User: The target is the type III secretion system chaperone SpaK, and its sequence is MQYIDIATLVKDALLSGGCAADMIGDLDSHSTIALDFNWSPTIYVGRRDDDIWLWSRLCEYHENSVDLHAASLLKEMMKKLSWVRNDHLCFNEDQGYLELRGLVALSALEDGEKFREALEGFLERADTFRALLK
The starting binder is MSIDEKIKELYERFKKTFPGGRLAFDFALSNLKPDKEGLKKFLEEMLGYLEDEVRQKRPKGSKEEAEKIIELFKEIIKELSQ
The structures and binding outcomes here all come from computation, scored on predicted interfaces, and none has been measured. What's the predicted verdict on proline in place of Asp26, in the binder's helix 2, together with arginine in place of Met46, in helix 3?

Reply: Unfavorable: much weaker predicted binding, so the starting design remains the working design. Asp26 packs on the target's Phe37, Asn38 and Trp39, and its side chain hydrogen-bonds to Ser40 and to the backbone of Asn38, Trp39 and Ser40. Met46 only grazes Gly18. The mutant has no reliable predicted pose, so its contacts can't be read. Proline cannot supply aspartate's charged, hydrogen-bonding group, which probably matters, but the Met46 mutation came along with it.

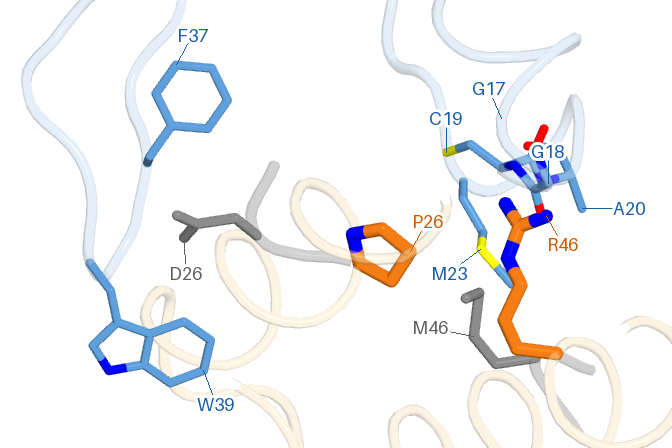
Proline in place of Asp26 and arginine in place of Met46, laid onto the earlier design's pose near the target's Gly17, Phe37 and Trp39; old side chains are gray, new ones orange and target residues blue. Only one of the repeated predictions is pictured each time, with dashes for its possible hydrogen bonds; the text goes by what most predictions agree on, which may be fewer bonds.

User: Next, two mutations in helix 2: tyrosine in place of Phe27 and isoleucine in place of Leu29. Do they leave predicted binding unchanged?

Reply: No, it goes up, and this mutant becomes the working design. Phe27 sits on the target's Leu14, Leu35 and Phe37; Tyr27 keeps all three and adds Ile24. Leu29 packs on Trp39; Ile29 does too, and also reaches Asn38. The binder's Phe25 now touches Trp39 as well. The likely reason is fuller packing on a largely hydrophobic surface, though the pair doesn't show which mutation helps.

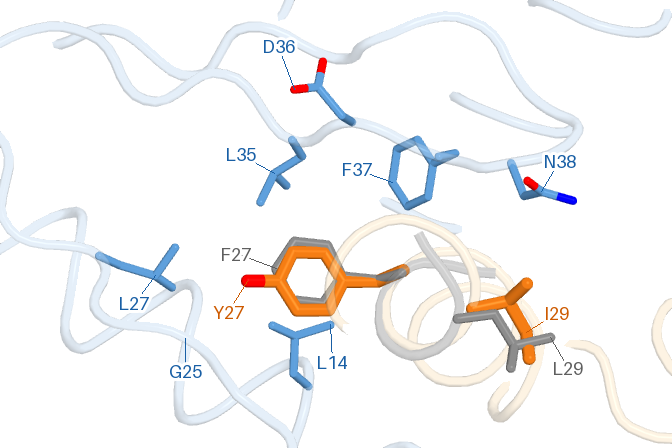
Tyrosine in place of Phe27 and isoleucine in place of Leu29, near the target's Leu14, Leu35, Phe37 and Asn38.

User: Now tyrosine in place of Pro19, at helix 2, and aspartate in place of Lys41, in helix 3. Better, worse or tie?

Reply: Worse, by prediction; the working design stays. Pro19 makes only slight contact with the target's Glu120, and Tyr19 adds no more than a light touch on Arg116. Lys41 forms a salt bridge with the target's Asp22 and packs on Met23, while Asp41 has no steady contact. Placing a negative charge near Asp22 may be what hurts, but Tyr19 can't be ruled out.

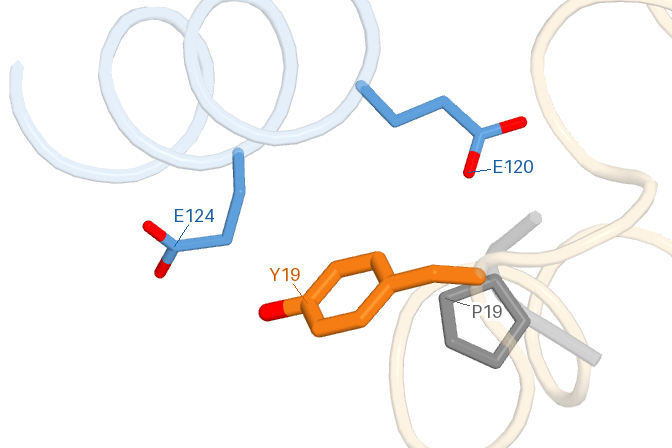
Tyrosine in place of Pro19, near the target's Glu120 and Glu124.

User: Should methionine in place of Lys8, in helix 1, go into an affinity-maturation round?

Reply: Optional; predicted binding is about the same, and the working design is kept. Lys8 lies against the target's Trp39, and so does Met8. Lysine's charge has no partner listed here, so swapping it for another long, flexible side chain probably gives up little.

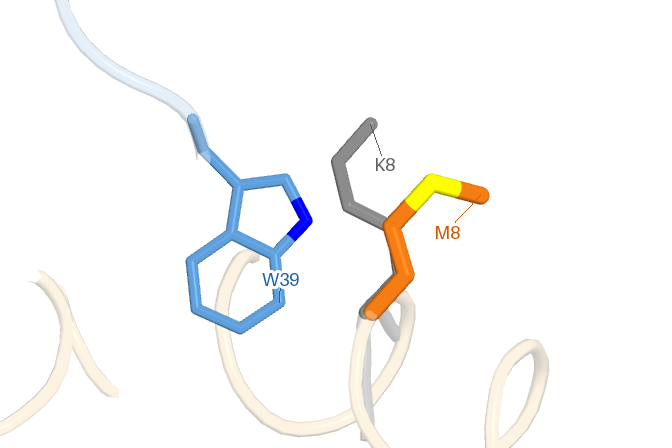
Methionine in place of Lys8, beside the target's Trp39.

User: What's the predicted verdict on phenylalanine in place of Leu23 combined with phenylalanine in place of Tyr27, both in helix 2?

Reply: Unfavorable: much weaker binding is expected, and the working design stands. Leu23 packs on the target's Leu14, Phe37 and Leu119. Phe23 keeps those and adds Ala13, Leu35 and Glu120, plus a hydrogen bond from its own backbone to Glu120. Phe27 loses only Tyr27's contact with Ile24. Nearby, Asp26 and Ile29 stop packing on Asn38. These contacts don't explain so large a drop; the bulkier ring at 23 may be a strain, but that is a guess.

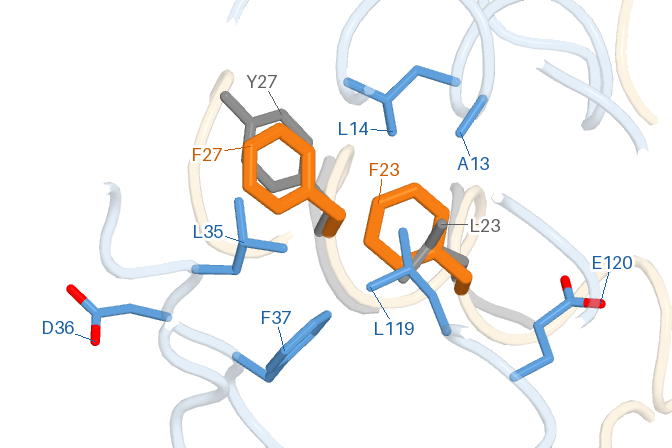
Phenylalanine in place of Leu23 and of Tyr27, near the target's Leu14, Leu35, Phe37 and Leu119.

User: Take aspartate in place of Tyr11, in helix 1, with threonine in place of Ile29, in helix 2. Does predicted binding hold steady?

Reply: No, it falls a long way, so the working design is unchanged. Tyr11 packs on the target's Trp39 and hydrogen-bonds to Ser40; Asp11 keeps some packing but loses that bond. Ile29 packs on Asn38 and Trp39, whereas Thr29 just brushes Asn38. Phe25 also comes off Trp39. Smaller, more polar side chains probably cover that large aromatic residue less well, but the two mutations can't be separated.

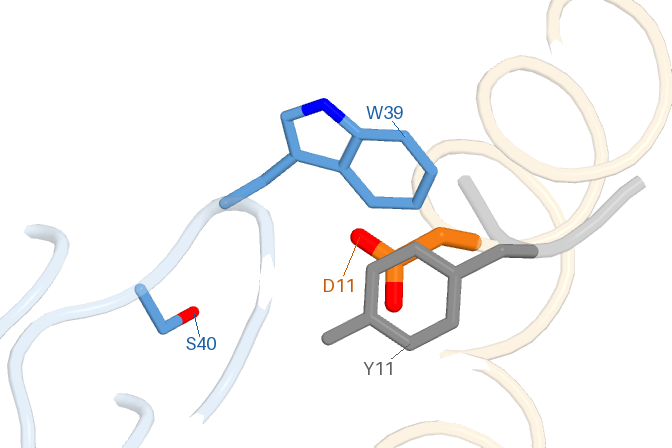
Aspartate in place of Tyr11, near the target's Trp39 and Ser40.

User: Back to helix 3, with isoleucine in place of Lys41 as the only mutation. How would you tag it: better, worse or tie?

Reply: A predicted tie, and the working design is kept. Ile41 has no steady contact, so both the salt bridge to the target's Asp22 and the packing on Met23 disappear. That suggests the salt bridge contributes little. It also means that losing it is a poor explanation for the weaker mutant with Asp41.

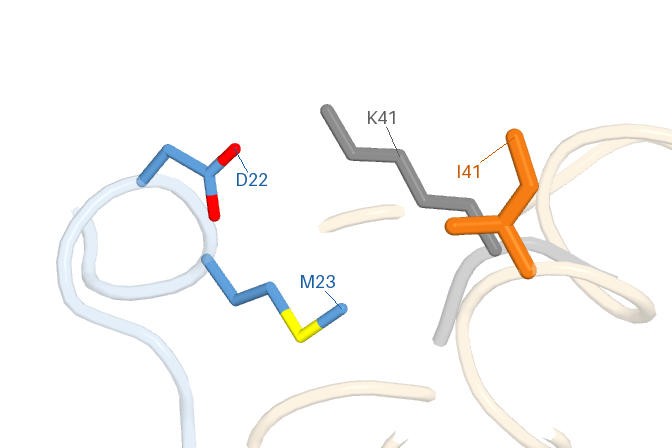
Isoleucine in place of Lys41, near the target's Asp22 and Met23.

User: Should leucine in place of Arg22 plus asparagine in place of Asp26, both in helix 2, go into the next round?

Reply: No; the pair is predicted to bind far worse, and the working design stays. Arg22 forms a salt bridge with the target's Asp127, hydrogen-bonds to Ser40 and packs on Leu123. Asp26 holds its network of hydrogen bonds along Asn38, Trp39 and Ser40. The mutant has no trustworthy pose. Both mutations remove a charge, which is a plausible cause, but the blame can't be divided.

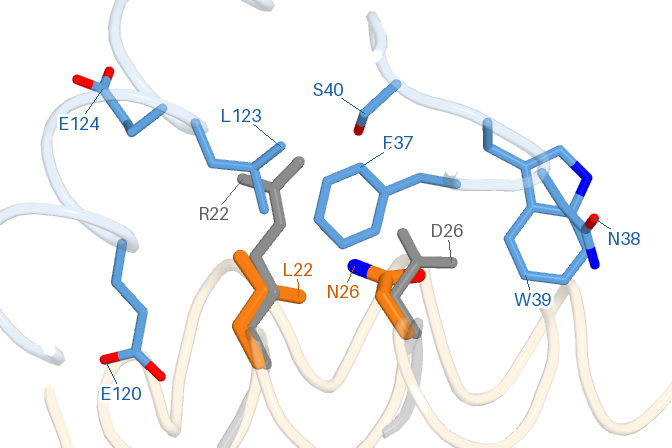
Leucine in place of Arg22 and asparagine in place of Asp26, near the target's Asn38, Trp39, Ser40 and Leu123.

User: What's the verdict on arginine in place of Tyr49, in helix 3?

Reply: Favorable: stronger predicted binding, and this mutant becomes the working design. Tyr49 packs on the target's Gly17 and Gly18. Arg49 gives up that packing, and its side chain hydrogen-bonds to the backbone of Ser16. Elsewhere there are small gains and losses: Leu23 reaches Ala13 and Ala28 reaches Met23, while Asn31 loses a hydrogen bond to the backbone of Asp36. A long, polar side chain seems to suit this spot, where it can find a hydrogen bond.

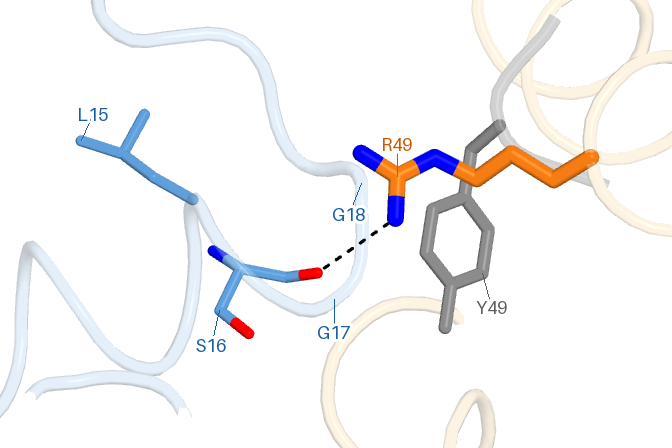
Arginine in place of Tyr49, near the target's Ser16, Gly17 and Gly18.

User: Consider threonine in place of Asp26 with serine in place of Tyr27. Is predicted binding unchanged?

Reply: No, it drops sharply, and the working design remains. Asp26 now also has a backbone-to-backbone hydrogen bond with the target's Asn38, and Tyr27 packs on Leu14, Met23, Leu35 and Phe37. The mutant's pose is too uncertain to read. Threonine has no charge and serine has no ring to fill the hydrophobic site, so either could be costly.

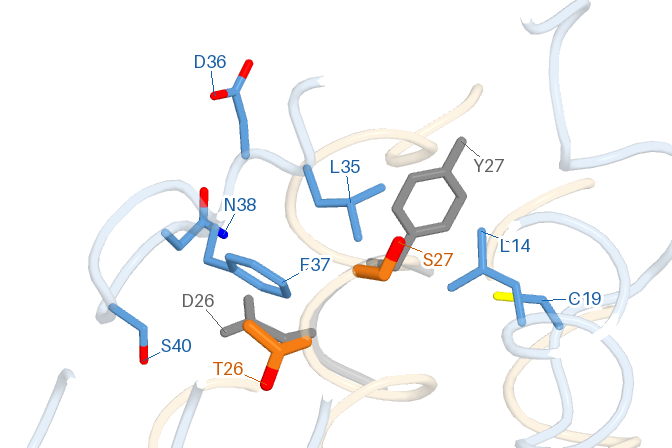
Threonine in place of Asp26 and serine in place of Tyr27, near the target's Leu14, Leu35, Phe37 and Asn38.

User: Tag this one: phenylalanine in place of Tyr11 and asparagine in place of Asp26.

Reply: Worse, and by a wide margin in the predictions; the working design stays. Phe11 still packs on the target's Trp39 but loses the hydrogen bond to Ser40. Asn26 keeps Phe37 and a hydrogen bond to Ser40, yet loses those to the backbone of Asn38, Trp39 and Ser40. Lys15 also loses its salt bridge with Asp127. Asparagine is close to aspartate in size but uncharged, so the missing charge may matter, with Phe11 a possible contributor.

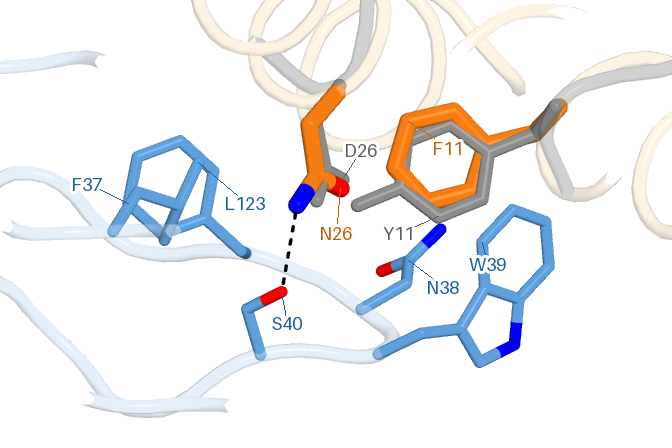
Phenylalanine in place of Tyr11 and asparagine in place of Asp26, near the target's Phe37, Asn38, Trp39 and Ser40.

User: And threonine in place of Asp26, with nothing else changed: should it go forward?

Reply: No; on its own it is predicted to weaken binding greatly, so the working design is kept. Thr26 packs only on the target's Phe37, and every hydrogen bond Asp26 made is gone. Ile7 comes off Trp39, Tyr11 loses Ser40 and Lys15 loses Asp127. Here the drop belongs to position 26 alone, and threonine's lack of a carboxylate is the likely reason.

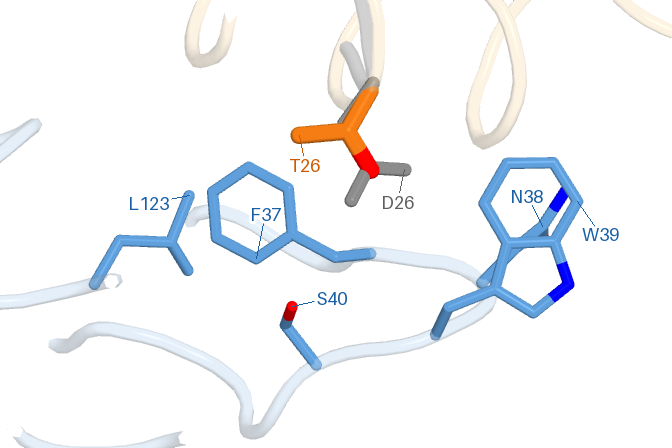
Threonine in place of Asp26, near the target's Phe37, Asn38, Trp39 and Ser40.

User: What's the predicted verdict on arginine in place of Ala24 with phenylalanine in place of Asn31, both in helix 2?

Reply: Unfavorable: far weaker binding, with no change to the working design. Ala24 sits against the target's Gly17 and Gly18, while Asn31 has only a faint contact with Met23. No dependable pose emerges for the mutant. Arginine is much larger than alanine and may not fit so close to the target, but Phe31 could share the blame.

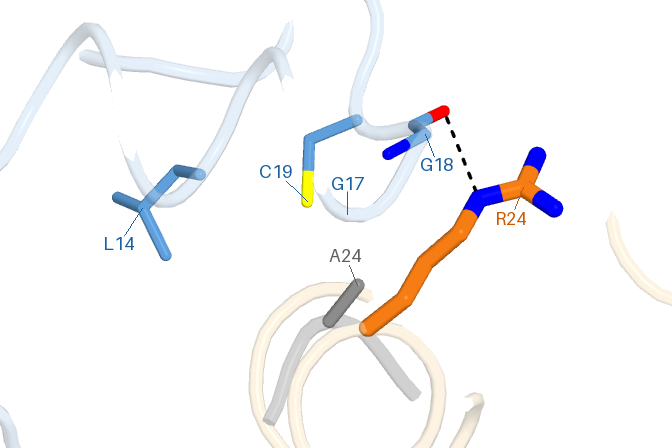
Arginine in place of Ala24, near the target's Leu14, Gly17, Gly18 and Cys19.

User: Does lysine in place of Ile7, in helix 1, alongside threonine in place of Asp26, leave binding as it was?

Reply: No, the prediction is much weaker binding, and the working design stays. Ile7 packs on the target's Trp39; the mutant's own contacts can't be read with confidence. Thr26 alone already brings a large drop, so this result says little about Lys7.

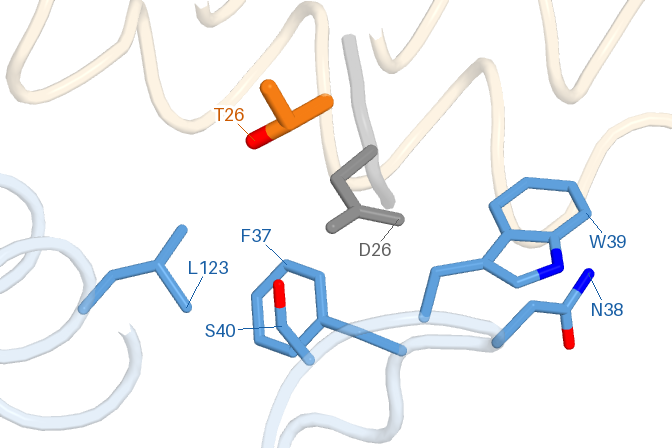
Threonine in place of Asp26, near the target's Phe37, Asn38, Trp39 and Ser40, from the mutant that also carries lysine in place of Ile7.

User: Asparagine in place of Ser30, in helix 2, and valine in place of Leu50, in helix 3: better, worse or tie?

Reply: Better, by prediction, and this mutant becomes the working design. Ser30 packs on the target's Phe37 and Asn38. Asn30 keeps both, and its side chain also hydrogen-bonds to the backbone of Asp36. Neither Leu50 nor Val50 has a steady target contact. Asparagine's longer polar side chain is the likelier source of the gain, but Val50 was never tested apart from it.

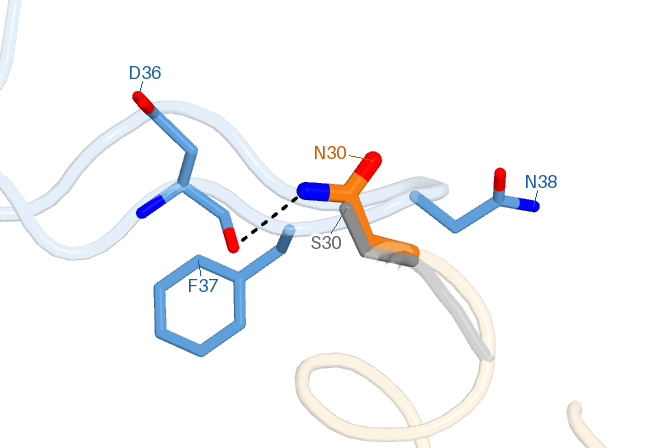
Asparagine in place of Ser30, near the target's Asp36, Phe37 and Asn38.

User: Should leucine in place of Gly21, in helix 2, be taken into the next round?

Reply: Optional; predicted binding is about the same, and the working design is kept. Gly21 and Leu21 both touch the target's Gly17 and Glu120 only lightly. A few neighboring contacts shift, with Leu23 losing Ala13 and Leu32 losing Met23. The added bulk probably finds little to pack against.

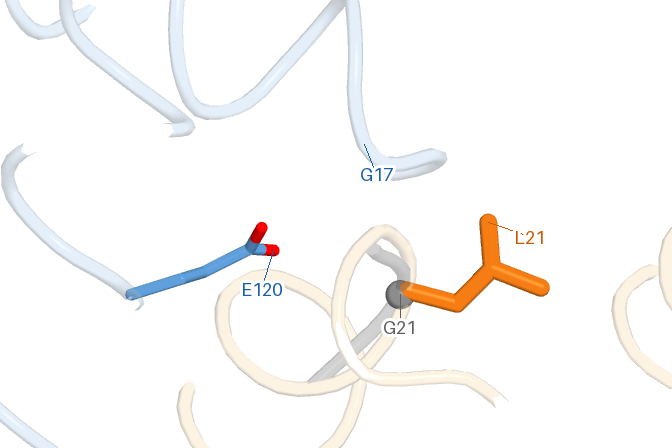
Leucine in place of Gly21, near the target's Gly17 and Glu120.

User: What's the verdict on phenylalanine in place of Tyr11 with isoleucine in place of Phe14, both in helix 1?

Reply: Indifferent: no real change is predicted, so the working design stays. Phe11 keeps its packing on the target's Trp39 but loses the hydrogen bond to Ser40. Position 14 has no steady target contact before or after. The aromatic ring at 11 seems to matter more than its hydroxyl.

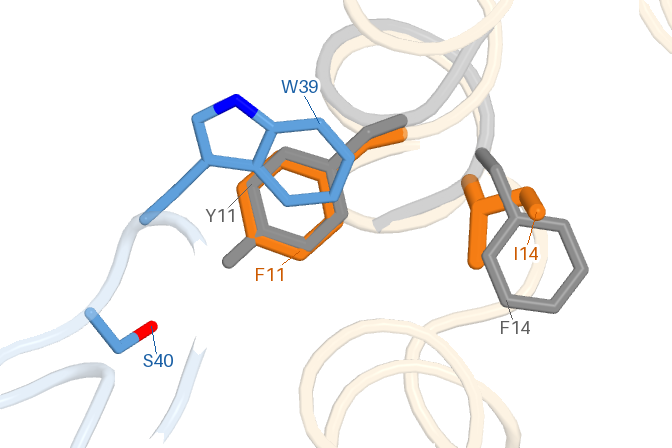
Phenylalanine in place of Tyr11, near the target's Trp39 and Ser40, from the mutant that also carries isoleucine in place of Phe14.

User: Which design is best overall, then?

Reply: The one carrying Tyr27, Ile29, Asn30, Arg49 and Val50, predicted to bind far better than the start. Its sequence is MSIDEKIKELYERFKKTFPGGRLAFDYAINNLKPDKEGLKKFLEEMLGRVEDEVRQKRPKGSKEEAEKIIELFKEIIKELSQ

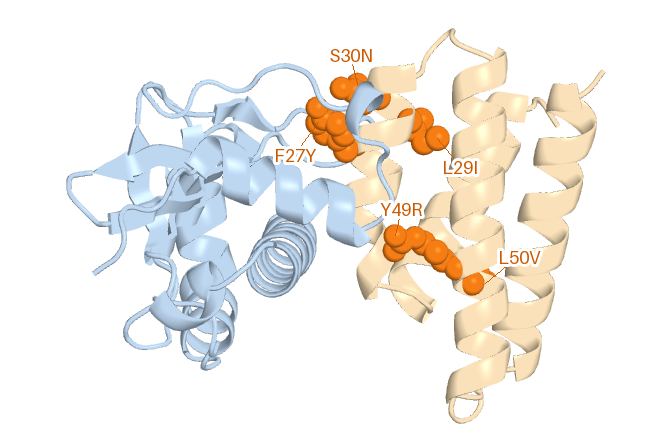
The whole final complex, with the target in pale blue, the binder in pale orange and the side chains that differ from the start as orange spheres.

User: So what does this target want from a binder?

Reply: The predictions favor a helix 2 that carries most of the interface, with Asp26 at its center. Keep the aspartate there: threonine alone is costly, and every mutant with proline or asparagine also does badly. Around it, the target's Leu14, Leu35 and Phe37 call for hydrophobic side chains, with leucine at 23 and an aromatic, preferably tyrosine, at 27. The evidence for both comes from paired mutations.

Trp39 wants broad, mostly nonpolar cover: an aromatic at 11, isoleucine at 29, and Ile7 and Phe25 nearby. Aspartate at 11 and threonine at 29 fail together, so avoiding them is sensible but not settled. Position 8 accepts lysine or methionine.

At the edges, arginine at 49 is favored on its own evidence, and asparagine at 30 more tentatively. Arg22 is worth keeping for its bonds to Ser40 and Asp127, and Ala24 for its small size beside Gly17 and Gly18, though neither was tested alone. Positions 21 and 41 tolerate change, but an acid at 41, close to the target's Asp22, looks risky.